Engineer: The target is a thioesterase from Sutterellaceae: MSESKVFEYPVRVQWEDTDAGGVVYHANYIKFMERARSEALRADGLNQRKLEAEQGIVILVAELSIKYKRAAQLEDLLTVKTRVEKLGRASVVLNQSVWRGDELLTDGRVKVAAVKKAELKPVPLPAEIYDMFKAYVTEPES

The starting minibinder is: GDSSSYRERTIILEIRLDKDGTFIIRAELRQNKDTGELEFTARREDDDDDDDDDDVKFSDKELAYALEIALKNFFSSQ

In silico complex, binder last:
Amino acid sequence: MSESKVFEYPVRVQWEDTDAGGVVYHANYIKFMERARSEALRADGLNQRKLEAEQGIVILVAELSIKYKRAAQLEDLLTVKTRVEKLGRASVVLNQSVWRGDELLTDGRVKVAAVKKAELKPVPLPAEIYDMFKAYVTEPES
Amino acid sequence: GDSSSYRERTIILEIRLDKDGTFIIRAELRQNKDTGELEFTARREDDDDDDDDDDVKFSDKELAYALEIALKNFFSSQ
């Protein structure tokens, strides 16, 4: 049986997330998606401060695409769902979607990569990061 | 037809404030005129289509800023 894992991260929409009309600002979905990625790493015992301190590496975005279907509003309880779409040596493509209950609000595709922070040079994914994402796929990158 | 169904704008931005001072994002906004749905994409602007791991990458803050600029340009030109 082939089934990819989904990491879920809850976000309660606050005033700071919204414009004057109480609707979540488009750019803040990028922030929610970043938090979800950070928490997925943390759930596997990895955190970005430790990654940077020990290896000088940070995770950055190579490509982003977001489709905005429905707006979230103040007091909404959202779930950011993260799954691995494609795992490569140097990058991983994630599907990150934002839900209100069963309603899809925003659908994102995020390609991330590891870089040496001091030089901002890309590097292959560290083994521990690669292995974490591999656990989210049933068929690694082909 | 199809062109009446979508409003689309591509914006090329220099927004990275690193030690080199420049970083080029190709930012695109596309809006379905019937539903109002927006699609935002951002990727490196370059001439090479190869998978290239030595290229500049973005922080989520930079991408959020690029989207804000793209939205301003998309709607303010109306």
């Amino acid at each position: 049986m082939s089934e990819s894992k989904v990491f879920e991260y809850p976000v309660r929409v606050q005033w700071e997330d919204t414009d004057a009309g109480g609707v979540v600002y488009h750019a803040n979905y990028i922030k929610f998606m970043e938090r979800a990625r950070s928490e997925a790493l943390r759930a596997d015992g990895l955190n970005q401060r430790k990654l940077e301190a020990e290896q000088g590496i940070v995770i950055l975005v190579a490509e982003l695409s977001i489709k905005y279907k429905r707006a979230a509003q103040l007091e909404d309880l959202l779930t950011v769902k993260t799954r691995v779409e494609k795992l490569g040596r140097a990058s991983v493509v994630l599907n990150q979607s934002v839900w209100r209950g069963d309603e899809l609000l925003t659908d994102g595709r995020v390609k991330v990569a590891a870089v040496k922070k001091a030089e901002l040079k890309p590097v292959p994914l560290p083994a521990e990061i690669y292995d974490m994402f591999k656990a989210y796929v049933t068929e690694p990158e082909s | 037809g199809d062109s009446s169904s979508y409003r689309e704008r591509t914006i090329i931005l220099e927004i990275r404030l690193d030690k080199d001072g420049t970083f080029i994002i190709r930012a695109e906004l596309r809006q379905n005129k019937d539903t109002g749905e927006l699609e935002f994409t951002a990727r490196r602007e370059d001439d090479d289509d190869d998978d290239d791991d030595d290229d500049v990458k973005f922080s989520d803050k930079e991408l959020a800023y690029a989207l804000e600029i793209a939205l301003k340009n998309f709607f303010s030109s109306q």

Where is the site?

Analyst: It spans the target's strand from Leu60 to Tyr68, the helical surface from His26 to Arg37, and nearby residues including Val115 and Pro122. Every structure and outcome here is computed, not measured. The starting binder has no reliable pose.

Engineer: What does p.Ala42Tyr + p.Arg43Tyr + p.Leu63Tyr do to the binder?

Analyst: It is predicted to bind worse than the start. Two tyrosines enter the binder's third strand and one its helix, but no dependable pose emerges to explain why.

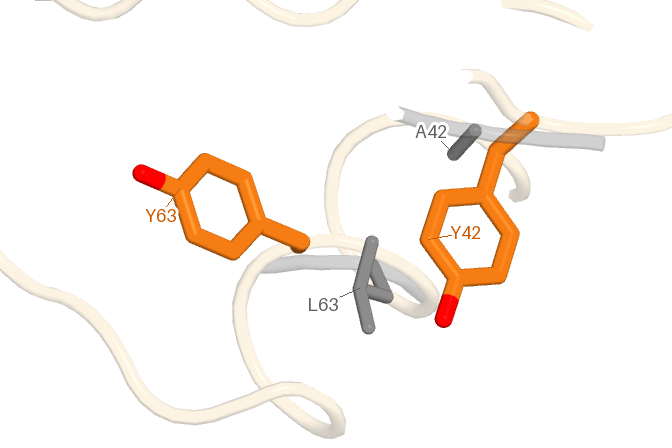
The substitutions p.Leu63Tyr + p.Ala42Tyr, with the old binder laid onto the new pose, old side chains gray, new ones orange, and no target residue (blue in these close-ups) near enough to draw. Here and below, any dashes link polar atoms that lie close in one sampled model; a bond that most other predictions lack is treated as absent in the text.

Engineer: And p.Glu68Arg + p.Leu71Phe?

Analyst: Computed binding goes down. The binder's helix takes a charge reversal and an aromatic ring, and its placement remains uncertain.

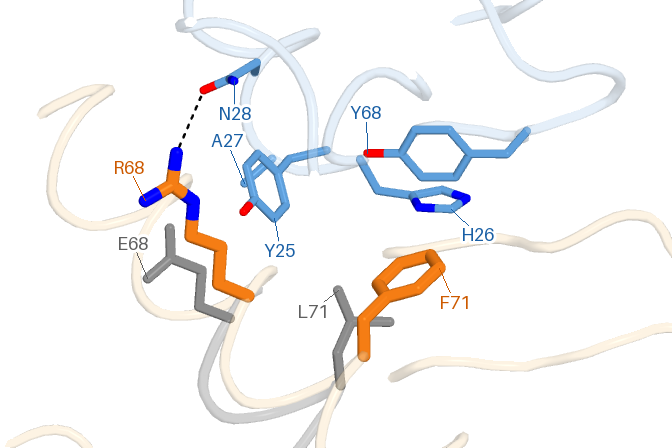
The substitutions p.Glu68Arg + p.Leu71Phe with target His26, Ala27 and Tyr68.

Engineer: What about p.Glu39Met + p.Asp60Leu?

Analyst: That is computed to be unfavorable. Hydrophobic side chains replace acids in the binder's third strand and helix, again without a trustworthy pose.

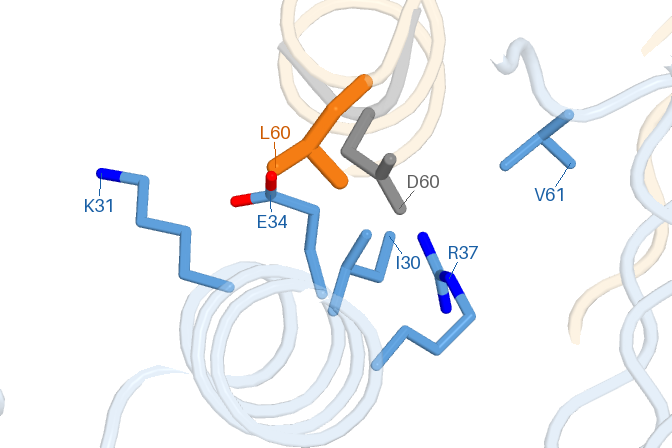
The substitution p.Asp60Leu with target Ile30, Glu34 and Arg37.

Engineer: How does p.Asp18Asn + p.Phe40Met + p.Ala42Leu fare?

Analyst: Predicted binding is weaker. A binder loop loses a charge, while the third strand loses a ring and gains a branched side chain. There are still no reliable contacts to interpret.

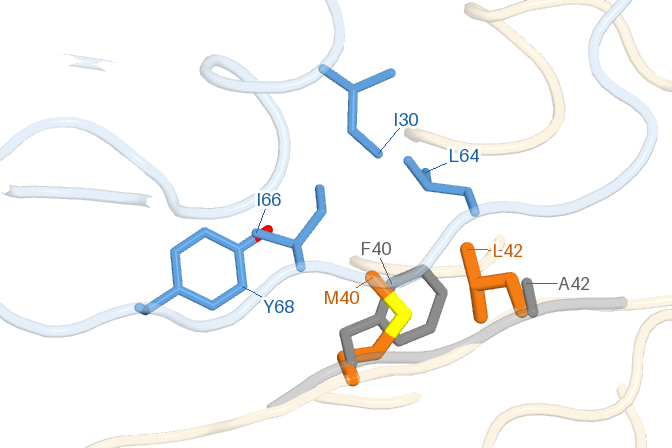
The substitutions p.Phe40Met + p.Ala42Leu with target Ile30, Leu64 and Ile66.

Engineer: And p.Ile11Leu + p.Lys57Phe + p.Phe58Val?

Analyst: The modelled interaction gets stronger, and this mutant becomes the incumbent. A defined pose appears. In the binder's loop, Phe57 nestles against target Leu60, Ala62, Ala113, Val115 and Pro122, a nonpolar patch that should suit a ring better than a charged lysine. Binder Val58 forms a backbone hydrogen bond with target Val61, while Leu11, in the first strand, makes no lasting contact. The loop pair is the likely cause, though all three change together.

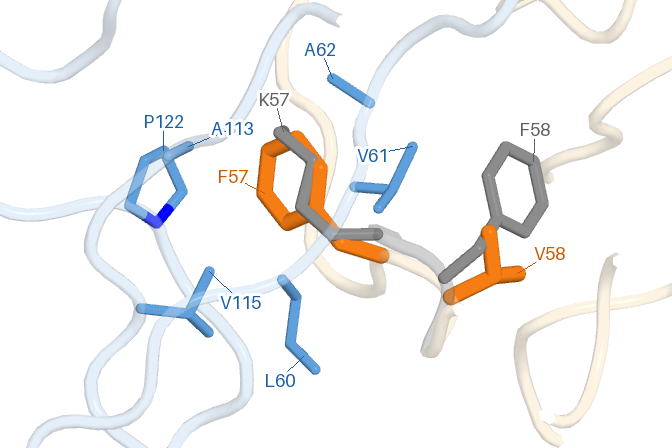
The substitutions p.Lys57Phe + p.Phe58Val with target Leu60, Val61, Ala62, Val115 and Pro122.

Engineer: From there, what does p.Glu39Ala + p.Phe40Leu do?

Analyst: It is predicted to bind far worse, and the pose becomes uncertain. In the incumbent's third strand, Glu39 rests against target Lys67, and Phe40 touches target Ile30 and Leu64 while hydrogen bonding to Ile66 backbone to backbone. Smaller side chains may leave that strand pairing poorly supported.

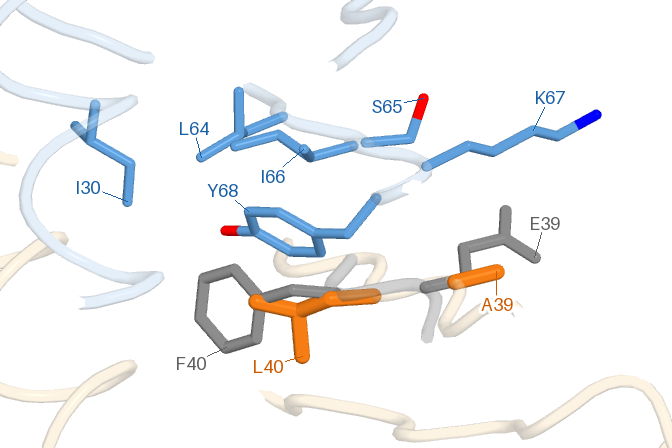
The substitutions p.Phe40Leu + p.Glu39Ala with target Ile30, Leu64, Ile66 and Lys67.

Engineer: And p.Glu39Arg + p.Phe40Leu + p.Leu63Val?

Analyst: Computed binding drops sharply, again with no settled pose. Arginine would put a positive charge beside target Lys67, and valine shortens a helix side chain that reaches target Val61 and Leu64. Both this mutant and the previous one carry p.Phe40Leu, but both also remove Glu39, so the blame cannot be separated.

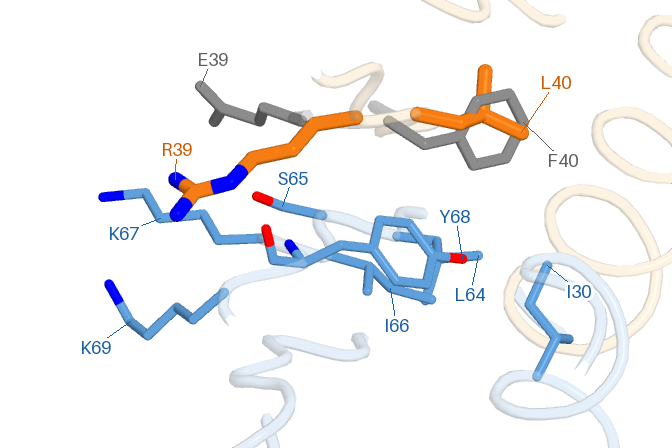
The substitutions p.Phe40Leu + p.Glu39Arg, laid onto the earlier design's pose, with target Ile30, Leu64, Ile66 and Lys67.

Engineer: What about p.Glu37Asp + p.Arg43Ala + p.Phe57Gln?

Analyst: Predicted binding is much weaker, and the pose is lost. Binder Glu37 forms a salt bridge with target Lys69, which a shorter aspartate may struggle to reach. Alanine cannot match binder Arg43's reach to target Glu63, and glutamine puts a polar group where Phe57 covers the nonpolar patch. Any of these could matter.

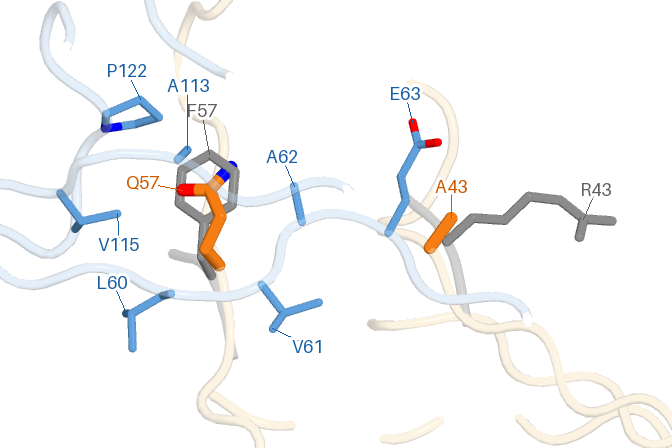
The substitutions p.Phe57Gln + p.Arg43Ala with target Leu60, Ala62, Glu63, Val115 and Pro122.

Engineer: How about p.Asp55Asn + p.Leu71Ile?

Analyst: This one is predicted to bind better and replaces the incumbent. In the binder's loop, Asp55 only grazes target Leu120, and Asn55 has no persistent contact. In the helix, Ile71 meets target His26 just as leucine does. Binder Ala64 newly touches target Lys31, but these small shifts don't clearly explain the gain.

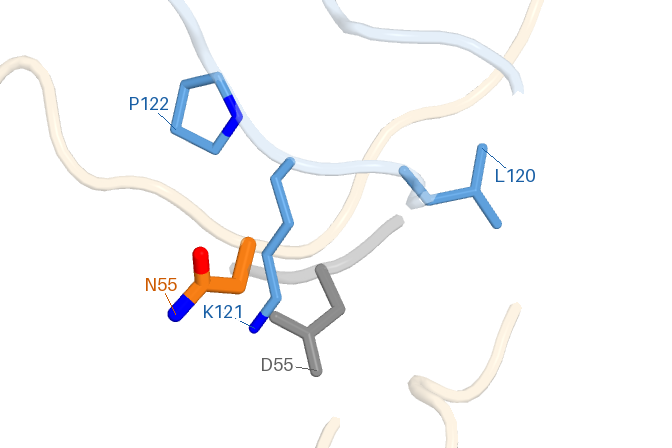
The substitution p.Asp55Asn with target Leu120, Lys121 and Pro122.

Engineer: And p.Thr41Ser + p.Asp50Ser + p.Asp51Ala?

Analyst: The modelled interaction gets weaker. Binder Ser41 keeps threonine's contact with target Ser65, and loop positions 50 and 51 stay unengaged. Elsewhere, binder Glu37 loses its salt bridge to target Lys69, and binder Asp54 leaves target Ala62, so the cost may be indirect.

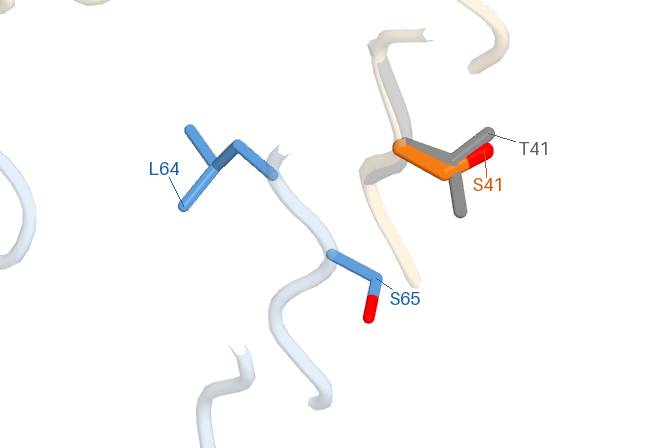
The substitution p.Thr41Ser with target Leu64 and Ser65.

Engineer: What does p.Asp51Thr + p.Phe57Trp give?

Analyst: It is computed to be unfavorable. Binder Thr51 stays off the target, and Trp57 touches the same residues as phenylalanine. Binder Asp54, however, loses its contact with target Ala62 and its salt bridge to Lys111, while also moving away from the like-charged Glu63. The larger ring may displace the loop without reaching new partners.

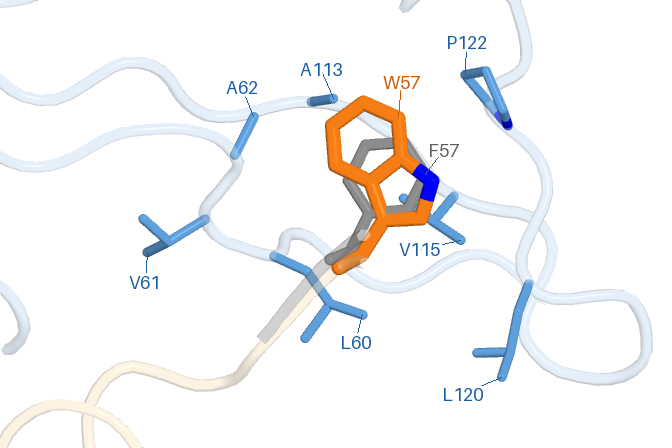
The substitution p.Phe57Trp with target Leu60, Ala62, Ala113, Val115 and Pro122.

Engineer: And p.Leu38Phe + p.Asp60Asn?

Analyst: Computed binding goes down steeply. Binder Phe38 retains leucine's contacts with target His26 and Tyr68, including the backbone bond to Tyr68. In the binder's helix, Asn60 still lies against target Ile30 and Glu34, but a neutral hydrogen bond replaces aspartate's salt bridge to Arg37. That lost charge pair is a plausible cause, though the bulkier Phe38 may contribute, and binder Asp54's contacts also disappear.

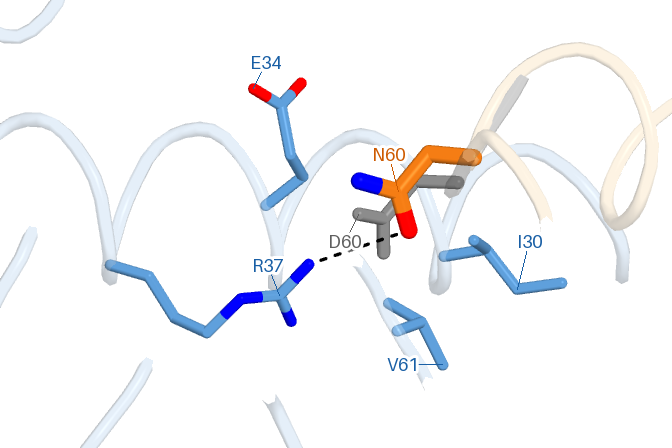
The substitution p.Asp60Asn with target Ile30, Glu34 and Arg37.

Engineer: What about p.Asp54Glu + p.Leu63Ala?

Analyst: The mutant is predicted to bind much worse. Binder Glu54 keeps the charge but loses aspartate's contacts, including the bridge to target Lys111. Binder Ala63 only brushes target Ile30 and Leu64, whereas leucine sits against Val61 and Leu64, so a nonpolar gap probably opens. Binder Ala64 also loses target Lys31.

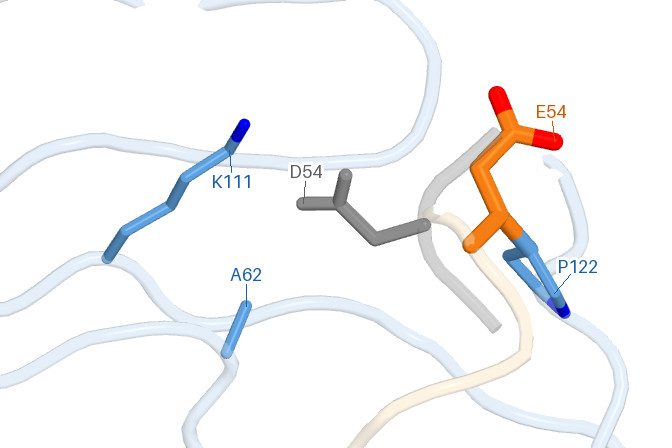
The substitution p.Asp54Glu with target Ala62, Lys111 and Pro122.

Engineer: How does p.Phe23Val + p.Val58Pro do?

Analyst: Predicted binding is far weaker. Binder loop position 23 has no regular target contact either way. Binder Pro58 loses valine's backbone bond to target Val61 and most of its packing there. Proline lacks an amide hydrogen and restricts the backbone, which likely suits this pairing poorly. Binder Glu39 gains a hydrogen bond to target Ser65, but binder Asp60 approaches the like-charged target Glu34, and binder Asp54 disengages.

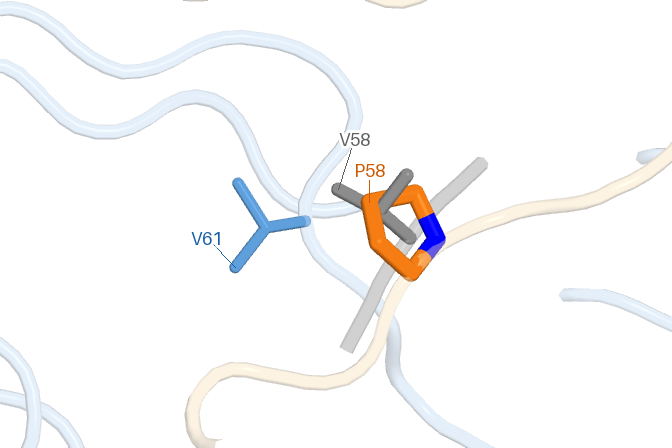
The substitution p.Val58Pro with target Val61.

Engineer: And p.Arg16Tyr + p.Leu67Gln?

Analyst: Computed binding goes down. Position 16, in the binder's first strand, stays away from the interface. Binder Leu67 lies against target His26, Ala27, Ile30 and Tyr68. Glutamine keeps the His26 and Ile30 contacts and hydrogen bonds to Tyr68 and the Ala27 backbone, but those bonds may not repay burying a polar group. Binder Asp54's contacts vanish here too.

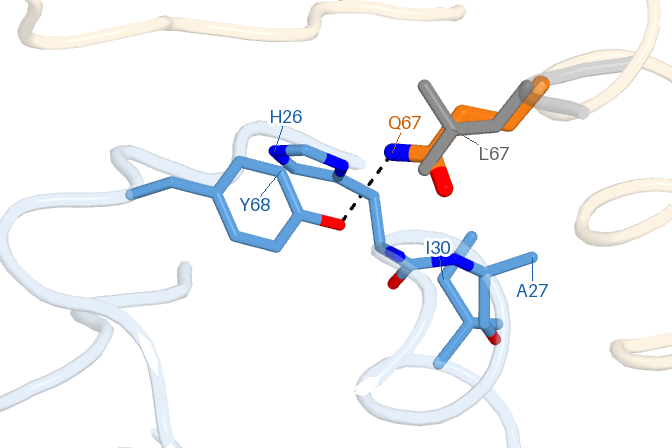
The substitution p.Leu67Gln with target His26, Ala27, Ile30 and Tyr68.

Engineer: What does p.Asp2Asn + p.Ala42Gly do?

Analyst: The modelled interaction gets much stronger, making this the incumbent. Binder position 2 has no stable target contact before or after. Binder Gly42 keeps alanine's backbone bond to target Leu64, and neighboring Thr41 now touches target Glu63. Removing the methyl may let the strands settle differently. Still, binder Leu38, Phe40 and Asp54 lose packing against target His26, Leu64 and Ala62, respectively, so the contacts don't account for so large a gain, and neither substitution is tested alone.

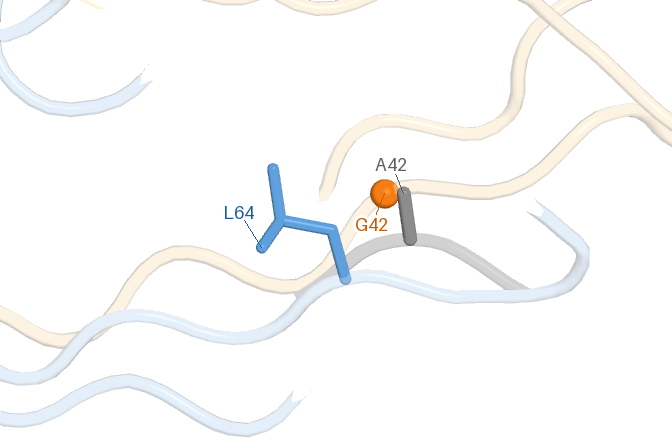
The substitution p.Ala42Gly with target Leu64.

Engineer: Which design is best overall?

Analyst: That mutant, which is predicted to bind far better than the start, with a well-defined interface. It carries p.Asp2Asn + p.Ile11Leu + p.Ala42Gly + p.Asp55Asn + p.Lys57Phe + p.Phe58Val + p.Leu71Ile, and reads: GNSSSYRERTLILEIRLDKDGTFIIRAELRQNKDTGELEFTGRREDDDDDDDDDNVFVSDKELAYALEIAIKNFFSSQ

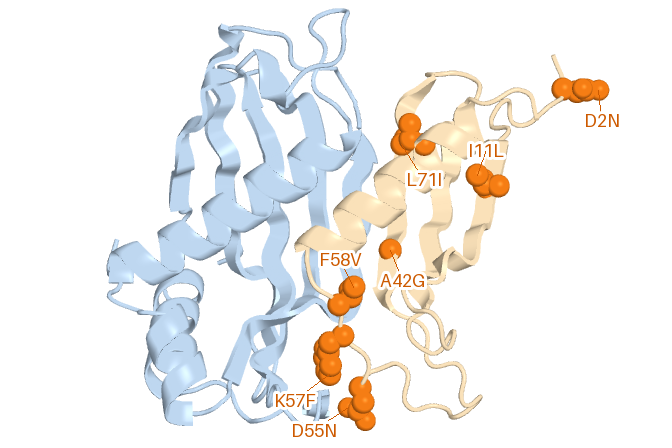
The whole final complex, with the target pale blue, the binder pale orange, and side chains that differ from the start as orange spheres.

Engineer: So what does this target want from a binder?

Analyst: The predictions favor backbone pairing along its strand: binder Leu38, Phe40, Gly42 and Val58 bond to target Tyr68, Ile66, Leu64 and Val61, respectively. They favor phenylalanine at binder position 57 on the patch around target Leu60 and Val115. The binder's helix supplies hydrophobic side chains, with Leu63 against target Val61 and Leu64, Leu67 against His26, Ala27 and Ile30, and Ile71 against His26. Binder acids Glu37 and Asp60 pair with target Lys69 and Arg37.

Since the substitutions come in groups, the cautions are inferences. The predictions argue against proline at binder position 58, glutamine at 57 or 67, tryptophan at 57, and removing the charge at 60. They also discourage shrinking Phe40 or Leu63 and favor keeping position 42 small.